The target was a ferritin-like diiron domain-containing protein from an Elusimicrobiota bacterium.

Target sequence: MQKSQLIKVLQEILEFEYTDLFVYNAEAELFKKKIKNGENLVKMYKNFAMDELTHADVISQKIISLKGVPRWKYKLIEISKYVHETLKNHIERELQAIRIYTNLLSQIEDREFKITIKGIISNEKDHLIHLTKFYNNLK

Starting nanobody binder, numbered sequentially: QVQLVESGGGLVQAEGSLRLSCLVSGDISRFVFMGWYRQAPGKQREFVARISNSGSAFYADSVRGRFTISKDNSKKTLYLQMGSLQPEDTAVYYCRLFSDGFYWGQGTQVTVSS

The two are predicted to dock like this:
Amino acid sequence: MQKSQLIKVLQEILEFEYTDLFVYNAEAELFKKKIKNGENLVKMYKNFAMDELTHADVISQKIISLKGVPRWKYKLIEISKYVHETLKNHIERELQAIRIYTNLLSQIEDREFKITIKGIISNEKDHLIHLTKFYNNLK
Amino acid sequence: QVQLVESGGGLVQAEGSLRLSCLVSGDISRFVFMGWYRQAPGKQREFVARISNSGSAFYADSVRGRFTISKDNSKKTLYLQMGSLQPEDTAVYYCRLFSDGFYWGQGTQVTVSS
Repeated sequence: MQKSQLIKVLQEILEFEYTDLFVYNAEAELFKKKIKNGENLVKMYKNFAMDELTHADVISQKIISLKGVPRWKYKLIEISKYVHETLKNHIERELQAIRIYTNLLSQIEDREFKITIKGIISNEKDHLIHLTKFYNNLK
Repeated sequence: QVQLVESGGGLVQAEGSLRLSCLVSGDISRFVFMGWYRQAPGKQREFVARISNSGSAFYADSVRGRFTISKDNSKKTLYLQMGSLQPEDTAVYYCRLFSDGFYWGQGTQVTVSS
């Protein structure tokens, strides 16, 4: 993959990560006072937001190392007031993130960066497991 | 192989202070982020504080103004200075590190009596 093309792909991933960071934080604030016994969900969303920030910083550092300029961008996503809808949306986004990073992994040659991307994929899979458990337990 | 070992936990009275340490050992050339999490009995683990490689700190709302995160790169040690401790701060405190993946320590118990 050409360097300029890789930087473009990394910028798109960075936008995806910043979007999740913003959405998790906004949902945590929305649900903080709104749901009985919701403290565990809010804690999970805040923890996942911090993970997404870590992913964003990894991607930003790689863009800089390639002599690119990382850009702060995110997509506006309407935040549902219903917990089950937010969980479903996050499950879908975690699946998308795993696909995006898996595709990236197949296109990069830098060994150290490959190892780091595998770490991110593992973390996204862990998010998916926890989100799915919460979603399935919402009876 | 990377290992994180927490220390400095214990029993303390309300309004007291503790300083937690997390020693990093193993073959690790770069830290991206380090942080502290805590887990109260029957609760999920929750974020407490994080510090970037550049030294920028970020805190959970529940501890802001009472806790201070810091690091000493020469000693490969992360610190959490906890002040004005309350019974709701009672938890196992875990060190966390990201470099080529996420790593967790085994935890240190902090118990705050009323």

All structures and binding effects described here were computed rather than measured.

## Step 1: N53S

Asn53, in the binder's CDR2 loop, had no steady contact with the target. The prediction for N53S was a regression from the running best, at this point the starting design. The variant could not be placed on the target with confidence, and the contacts offered no explanation.

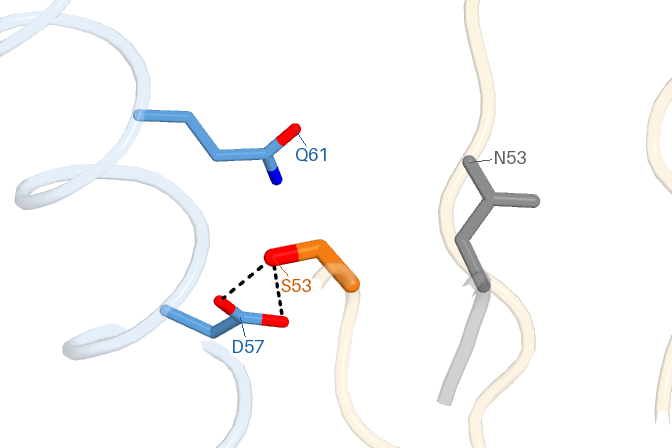
N53S near target Asp57 and Gln61, with the old side chain in gray, the new one in orange and target residues in blue. In every panel, a dashed line is a polar contact in that particular model; a bond that most other predictions lack is treated as absent in the text.

## Step 2: S52G

The neighboring CDR2 residue, Ser52, also lacked a steady contact. Removing its side chain with S52G was predicted to do essentially nothing to binding. Gly52 likewise stayed clear of the target, and a new hydrogen bond from binder Arg50 to target Thr54 brought no evident benefit, so serine was retained.

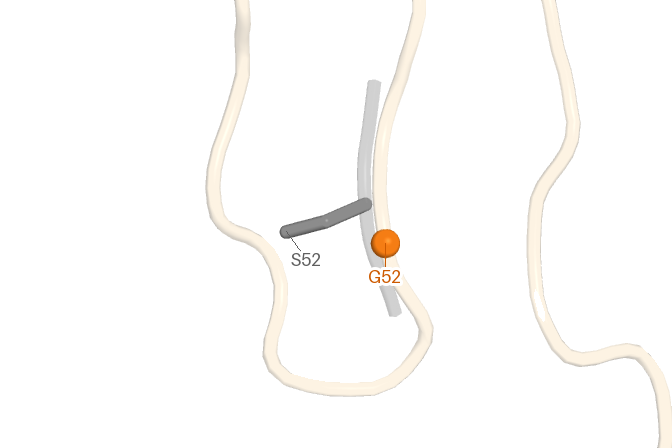
S52G, with no target residue close enough to be drawn.

## Step 3: F98V

Phe98, in the binder's CDR3, packed against target Thr54, Val58 and Thr116. Placed in the running best, F98V appeared highly unfavorable to predicted binding. No reliable pose emerged. Valine is hydrophobic but short, and it probably could not span the helical surface that the ring had covered.

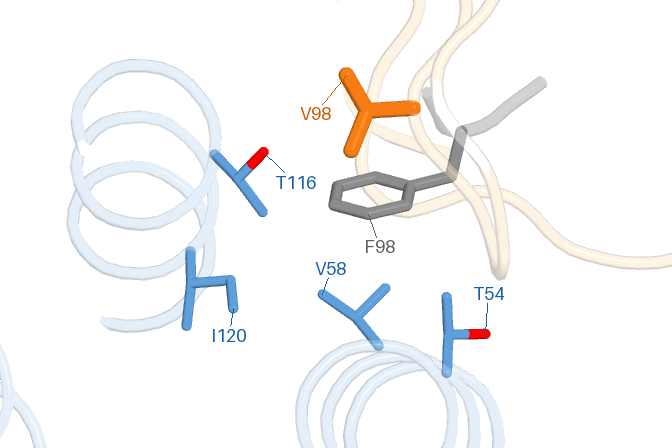
F98V beside target Thr54, Val58, Thr116 and Ile120.

## Step 4: F102W

Another CDR3 ring, Phe102, rested on target Thr54 and Asn123. The F102W variant was expected to bind much less tightly than the running best. Its position on the target was uncertain, and the larger indole may have fitted poorly in a space suited to a phenyl ring.

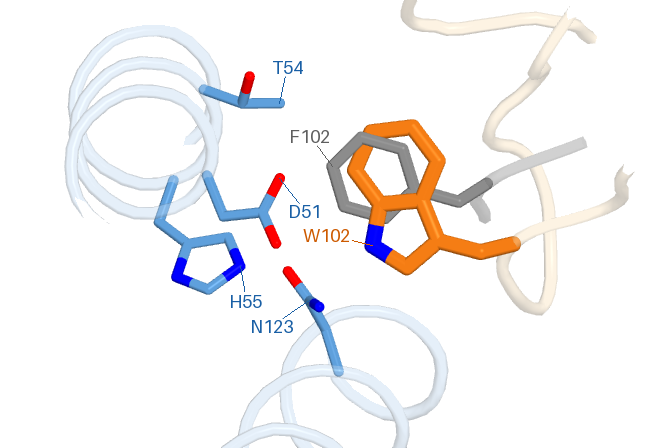
F102W beside target Asp51, Thr54, His55 and Asn123.

## Step 5: F33Y

Phe33, in the binder's CDR1, lay against target Thr54 and Asp57. For F33Y, the calculation gave no appreciable change from the running best. Tyr33 kept both contacts, suggesting that the ring did the work and the hydroxyl was merely tolerated. Phenylalanine stayed.

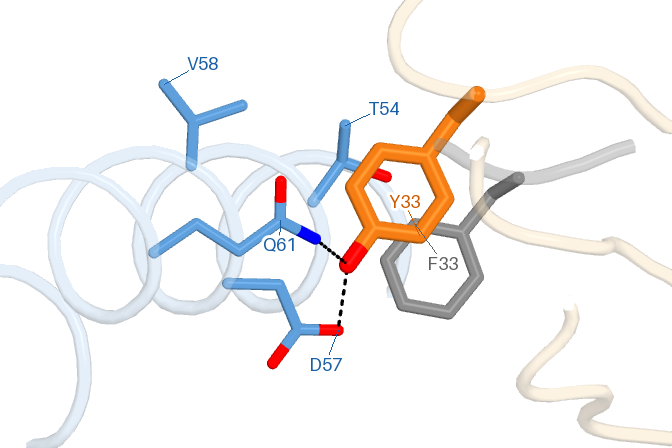
F33Y beside target Thr54, Asp57, Val58 and Gln61.

## Step 6: R96E

Arg96, in the binder's CDR3, formed a salt bridge with target Asp51. Reversing its charge with R96E was predicted to reduce binding sharply. The model found no convincing arrangement for the pair, plausibly because an attraction had been replaced by repulsion between two carboxylates.

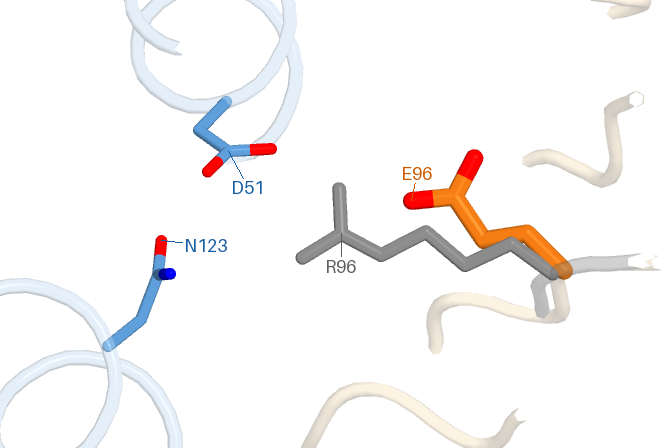
R96E, laid onto the earlier design's pose, near target Asp51 and Asn123.

## Step 7: R50Q

The binder's Arg50, in CDR2, packed against target Met50 and Leu53 and formed a salt bridge with Asp57. In the running best, R50Q seemed unfavorable to modelled binding. The variant had no dependable pose. Glutamine, shorter and neutral, could not have kept the salt bridge and probably offered less packing surface.

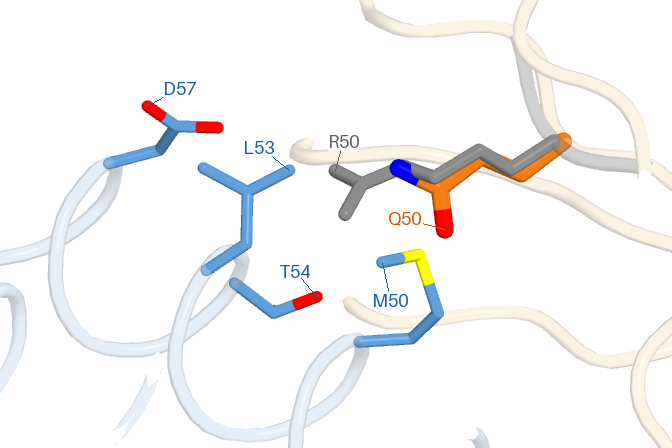
R50Q, laid onto the earlier design's pose, near target Met50, Leu53, Thr54 and Asp57.

## Step 8: D100G

Asp100, in the binder's CDR3, packed against target Ile115. The D100G variant was expected to bind far more tightly, and it became the running best.

Gly100 only grazed target Ile115, Thr116 and Gly119, but new contacts appeared in CDR1. Binder Ser29 packed against target Glu112, and binder Arg30 formed a salt bridge with target Asp110, while also nearing the like-charged Lys62. Removing a carboxylate from beside a hydrophobic side chain may have let the binder settle closer, and glycine's backbone freedom may have helped.

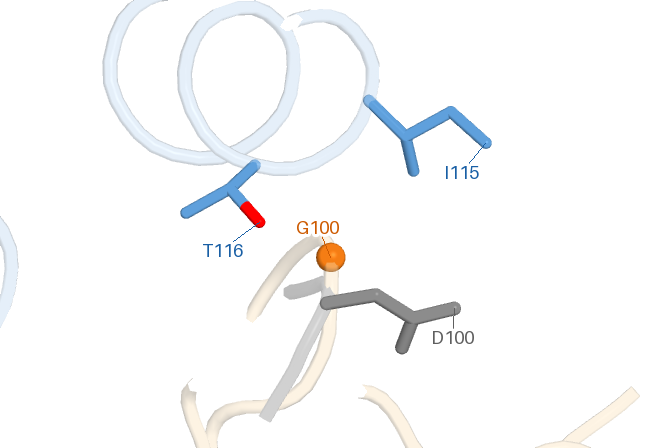
D100G beside target Ile115 and Thr116.

## Step 9: F58N

Phe58, in the binder's CDR2, packed against target Met50. The prediction for F58N was an improvement on the running best, and it was carried forward alongside D100G. Asn58 gave up that packing and merely brushed target Leu53. The contacts did not explain the gain, although a small polar residue may have suited a partly exposed position.

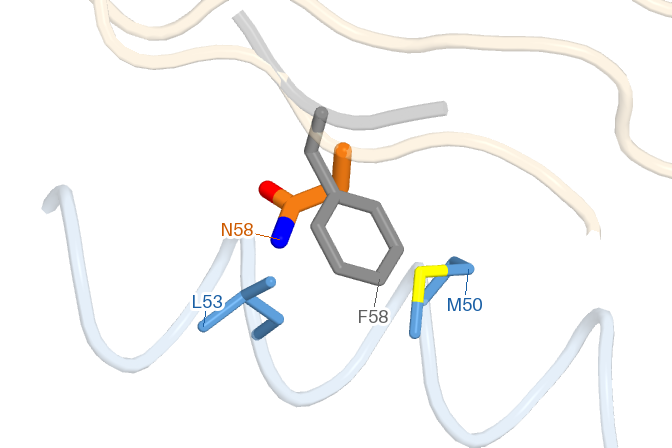
F58N near target Met50 and Leu53.

## Step 10: R30S

By now, Arg30 in the binder's CDR1 formed salt bridges with target Asp110 and Glu112, packed against Glu112 and lay close to Lys62. It also had backbone hydrogen bonds with target Gln61 and Glu112. R30S was predicted to reduce binding greatly. No trustworthy pose remained. Serine lacks arginine's reach and charge, and losing the two salt bridges probably outweighed any relief from repulsion by Lys62.

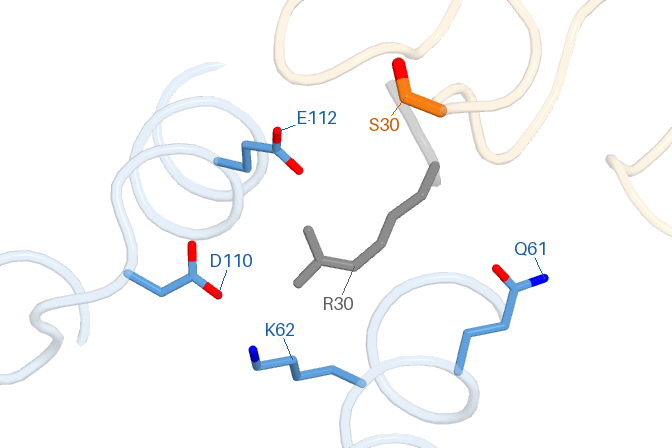
R30S near target Gln61, Lys62, Asp110 and Glu112.

## Step 11: N53S

In the current background, binder Asn53 lightly touched target Gln61. Here N53S seemed inconsequential for predicted binding and was not kept. Ser53 formed a hydrogen bond with Gln61, without a net gain. The contrast with step 1 suggested that a substitution's effect depended on the surrounding design.

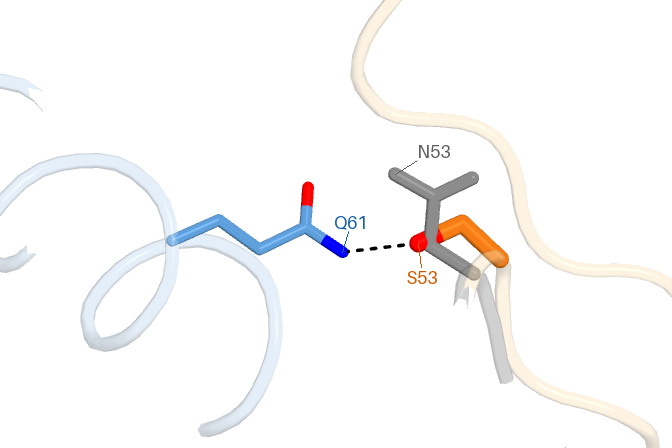
N53S beside target Gln61.

## Step 12: R30N

R30N again replaced the binder arginine that bridged target Asp110 and Glu112. This variant was expected to bind much less tightly than the running best. Its placement was unresolved. Asparagine can form hydrogen bonds but, like serine, is short and neutral, so polarity alone was apparently insufficient at this acidic patch.

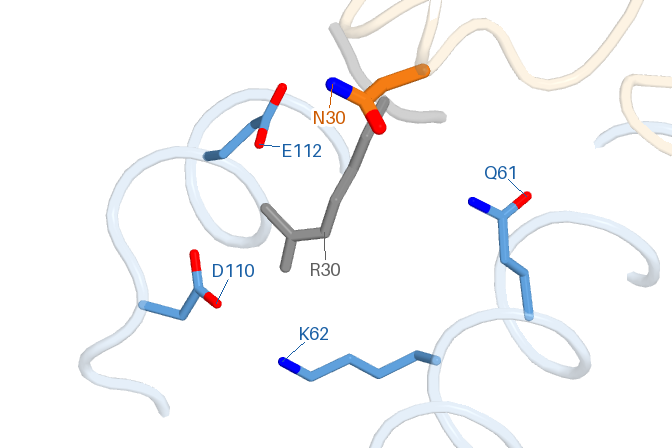
R30N, laid onto the earlier design's pose, near target Gln61, Lys62, Asp110 and Glu112.

## Step 13: S56T

Ser56, in the binder's CDR2, made no lasting contact with the target. S56T produced essentially no computed change from the running best and was set aside. Thr56 also remained out of contact, so its extra methyl group presumably had nothing on the target to pack against.

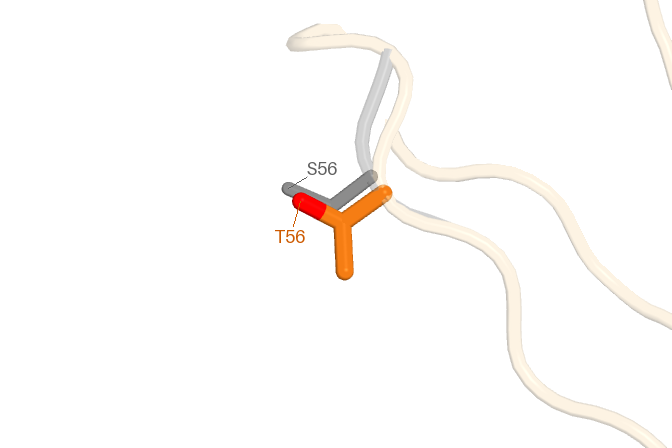
S56T, with no target residue close enough to be drawn.

## Step 14: F102W

Binder Phe102 now packed against target Asp51 as well as Thr54 and Asn123. In this background, F102W was predicted to reduce binding. Trp102 retained the packing on Thr54 and Asn123 and added a hydrogen bond to Asn123, but lost the contact with Asp51. Together with step 4, this suggested that the fit of the ring mattered more than an extra hydrogen bond.

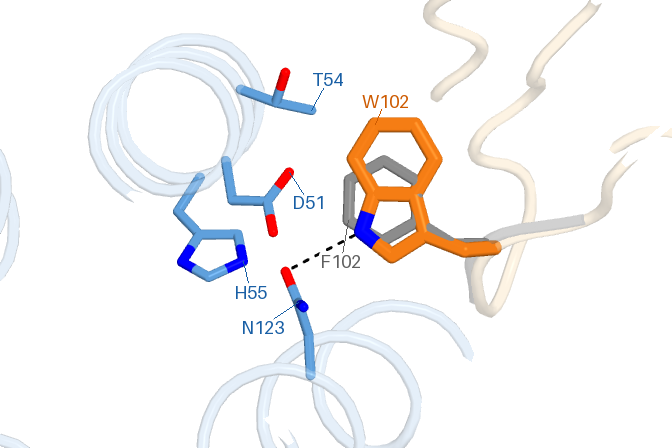
F102W beside target Asp51, Thr54, His55 and Asn123.

## Step 15: N53F

N53F put an aromatic ring where binder Asn53 had just reached target Gln61. It appeared strongly unfavorable to modelled binding. Phe53 still only skimmed Gln61, and binder Asp61 no longer sat close to the like-charged target Glu29. These changes did not account for the loss, though a large hydrophobic group with little to bury may have disturbed the loop.

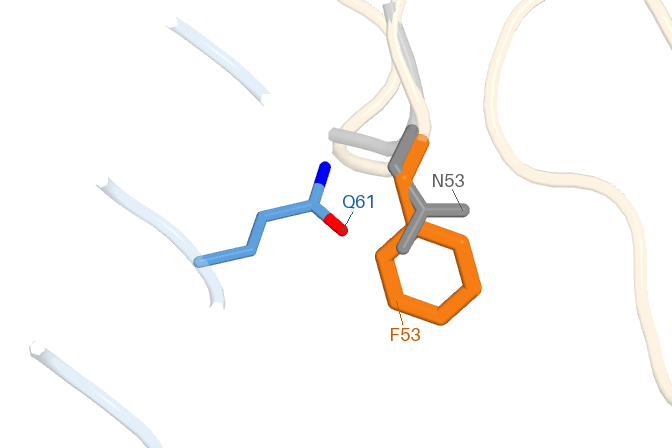
N53F beside target Gln61.

## Step 16: R96H

Binder Arg96 still held its salt bridge with target Asp51. The R96H variant was expected to bind far less tightly than the running best. It yielded no confident model of the complex. Histidine is shorter and mostly uncharged at neutral pH, so this result and R96E both pointed to a need for a long, positive side chain.

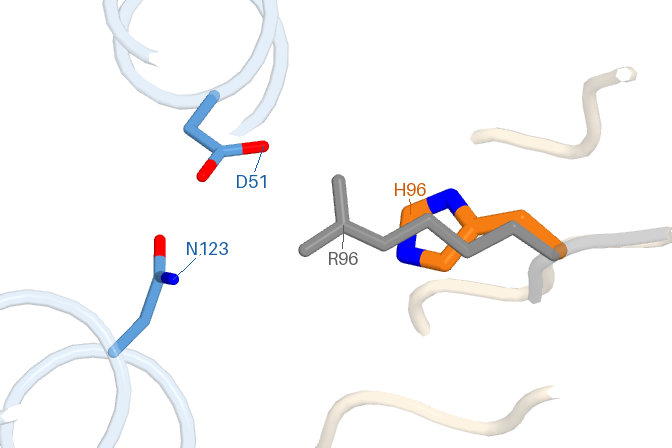
R96H, laid onto the earlier design's pose, near target Asp51 and Asn123.

## Step 17: F33L

Binder Phe33 now covered target Val58 in addition to Thr54 and Asp57. The prediction for F33L was a regression from the running best. Leu33 kept the contacts with Thr54 and Asp57 but no longer reached Val58. Since tyrosine had been tolerated earlier, the position probably favored the breadth of an aromatic ring.

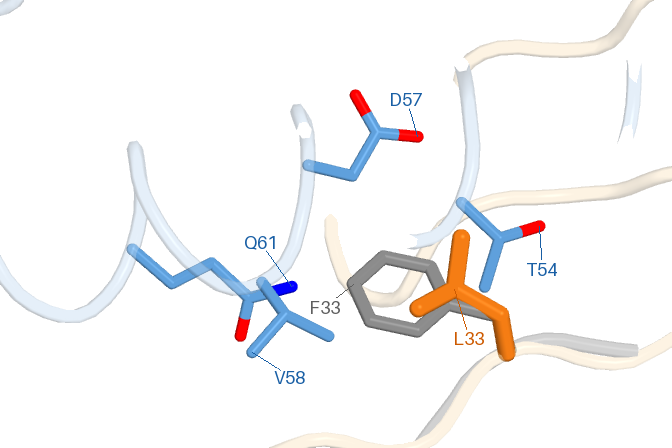
F33L beside target Thr54, Asp57, Val58 and Gln61.

## The final design

The best design overall carried F58N/D100G. Its interface was modelled with confidence, and its predicted binding was far better than that of the starting design.

Final sequence: QVQLVESGGGLVQAEGSLRLSCLVSGDISRFVFMGWYRQAPGKQREFVARISNSGSANYADSVRGRFTISKDNSKKTLYLQMGSLQPEDTAVYYCRLFSGGFYWGQGTQVTVSS

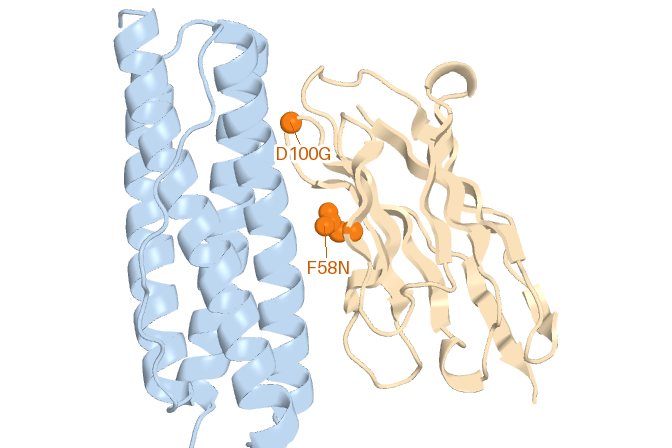
The final complex, with the target in pale blue, the binder in pale orange and the side chains that differ from the start as orange spheres.

## What the target wanted from a binder

The predictions favored aromatic rings over the helical surface around target Thr54 and Val58. Binder positions 98 and 102 did best with phenylalanine, while position 33 accepted phenylalanine or tyrosine. Binder Phe31 also packed broadly, against target Val58, Gln61, Lys62, Phe113 and Thr116, but was never varied.

The target's acidic groups favored long, positive partners: binder Arg30 for Asp110 and Glu112, Arg50 for Asp57, and Arg96 for Asp51. The binder's framework added contacts that went untested, including a salt bridge from Glu46 to target Lys43 and backbone hydrogen bonds from Arg45 and Phe47 to target Asn47.

Elsewhere on the binder, the predictions preferred smaller residues, with glycine over aspartate at 100 and asparagine over phenylalanine at 58. Modest changes at 52 and 56 mattered little. The substitutions to avoid were those that replaced any of the three arginines with a neutral or acidic residue, shrank the rings at 33 or 98, enlarged the ring at 102, or put a bulky hydrophobic group at 53.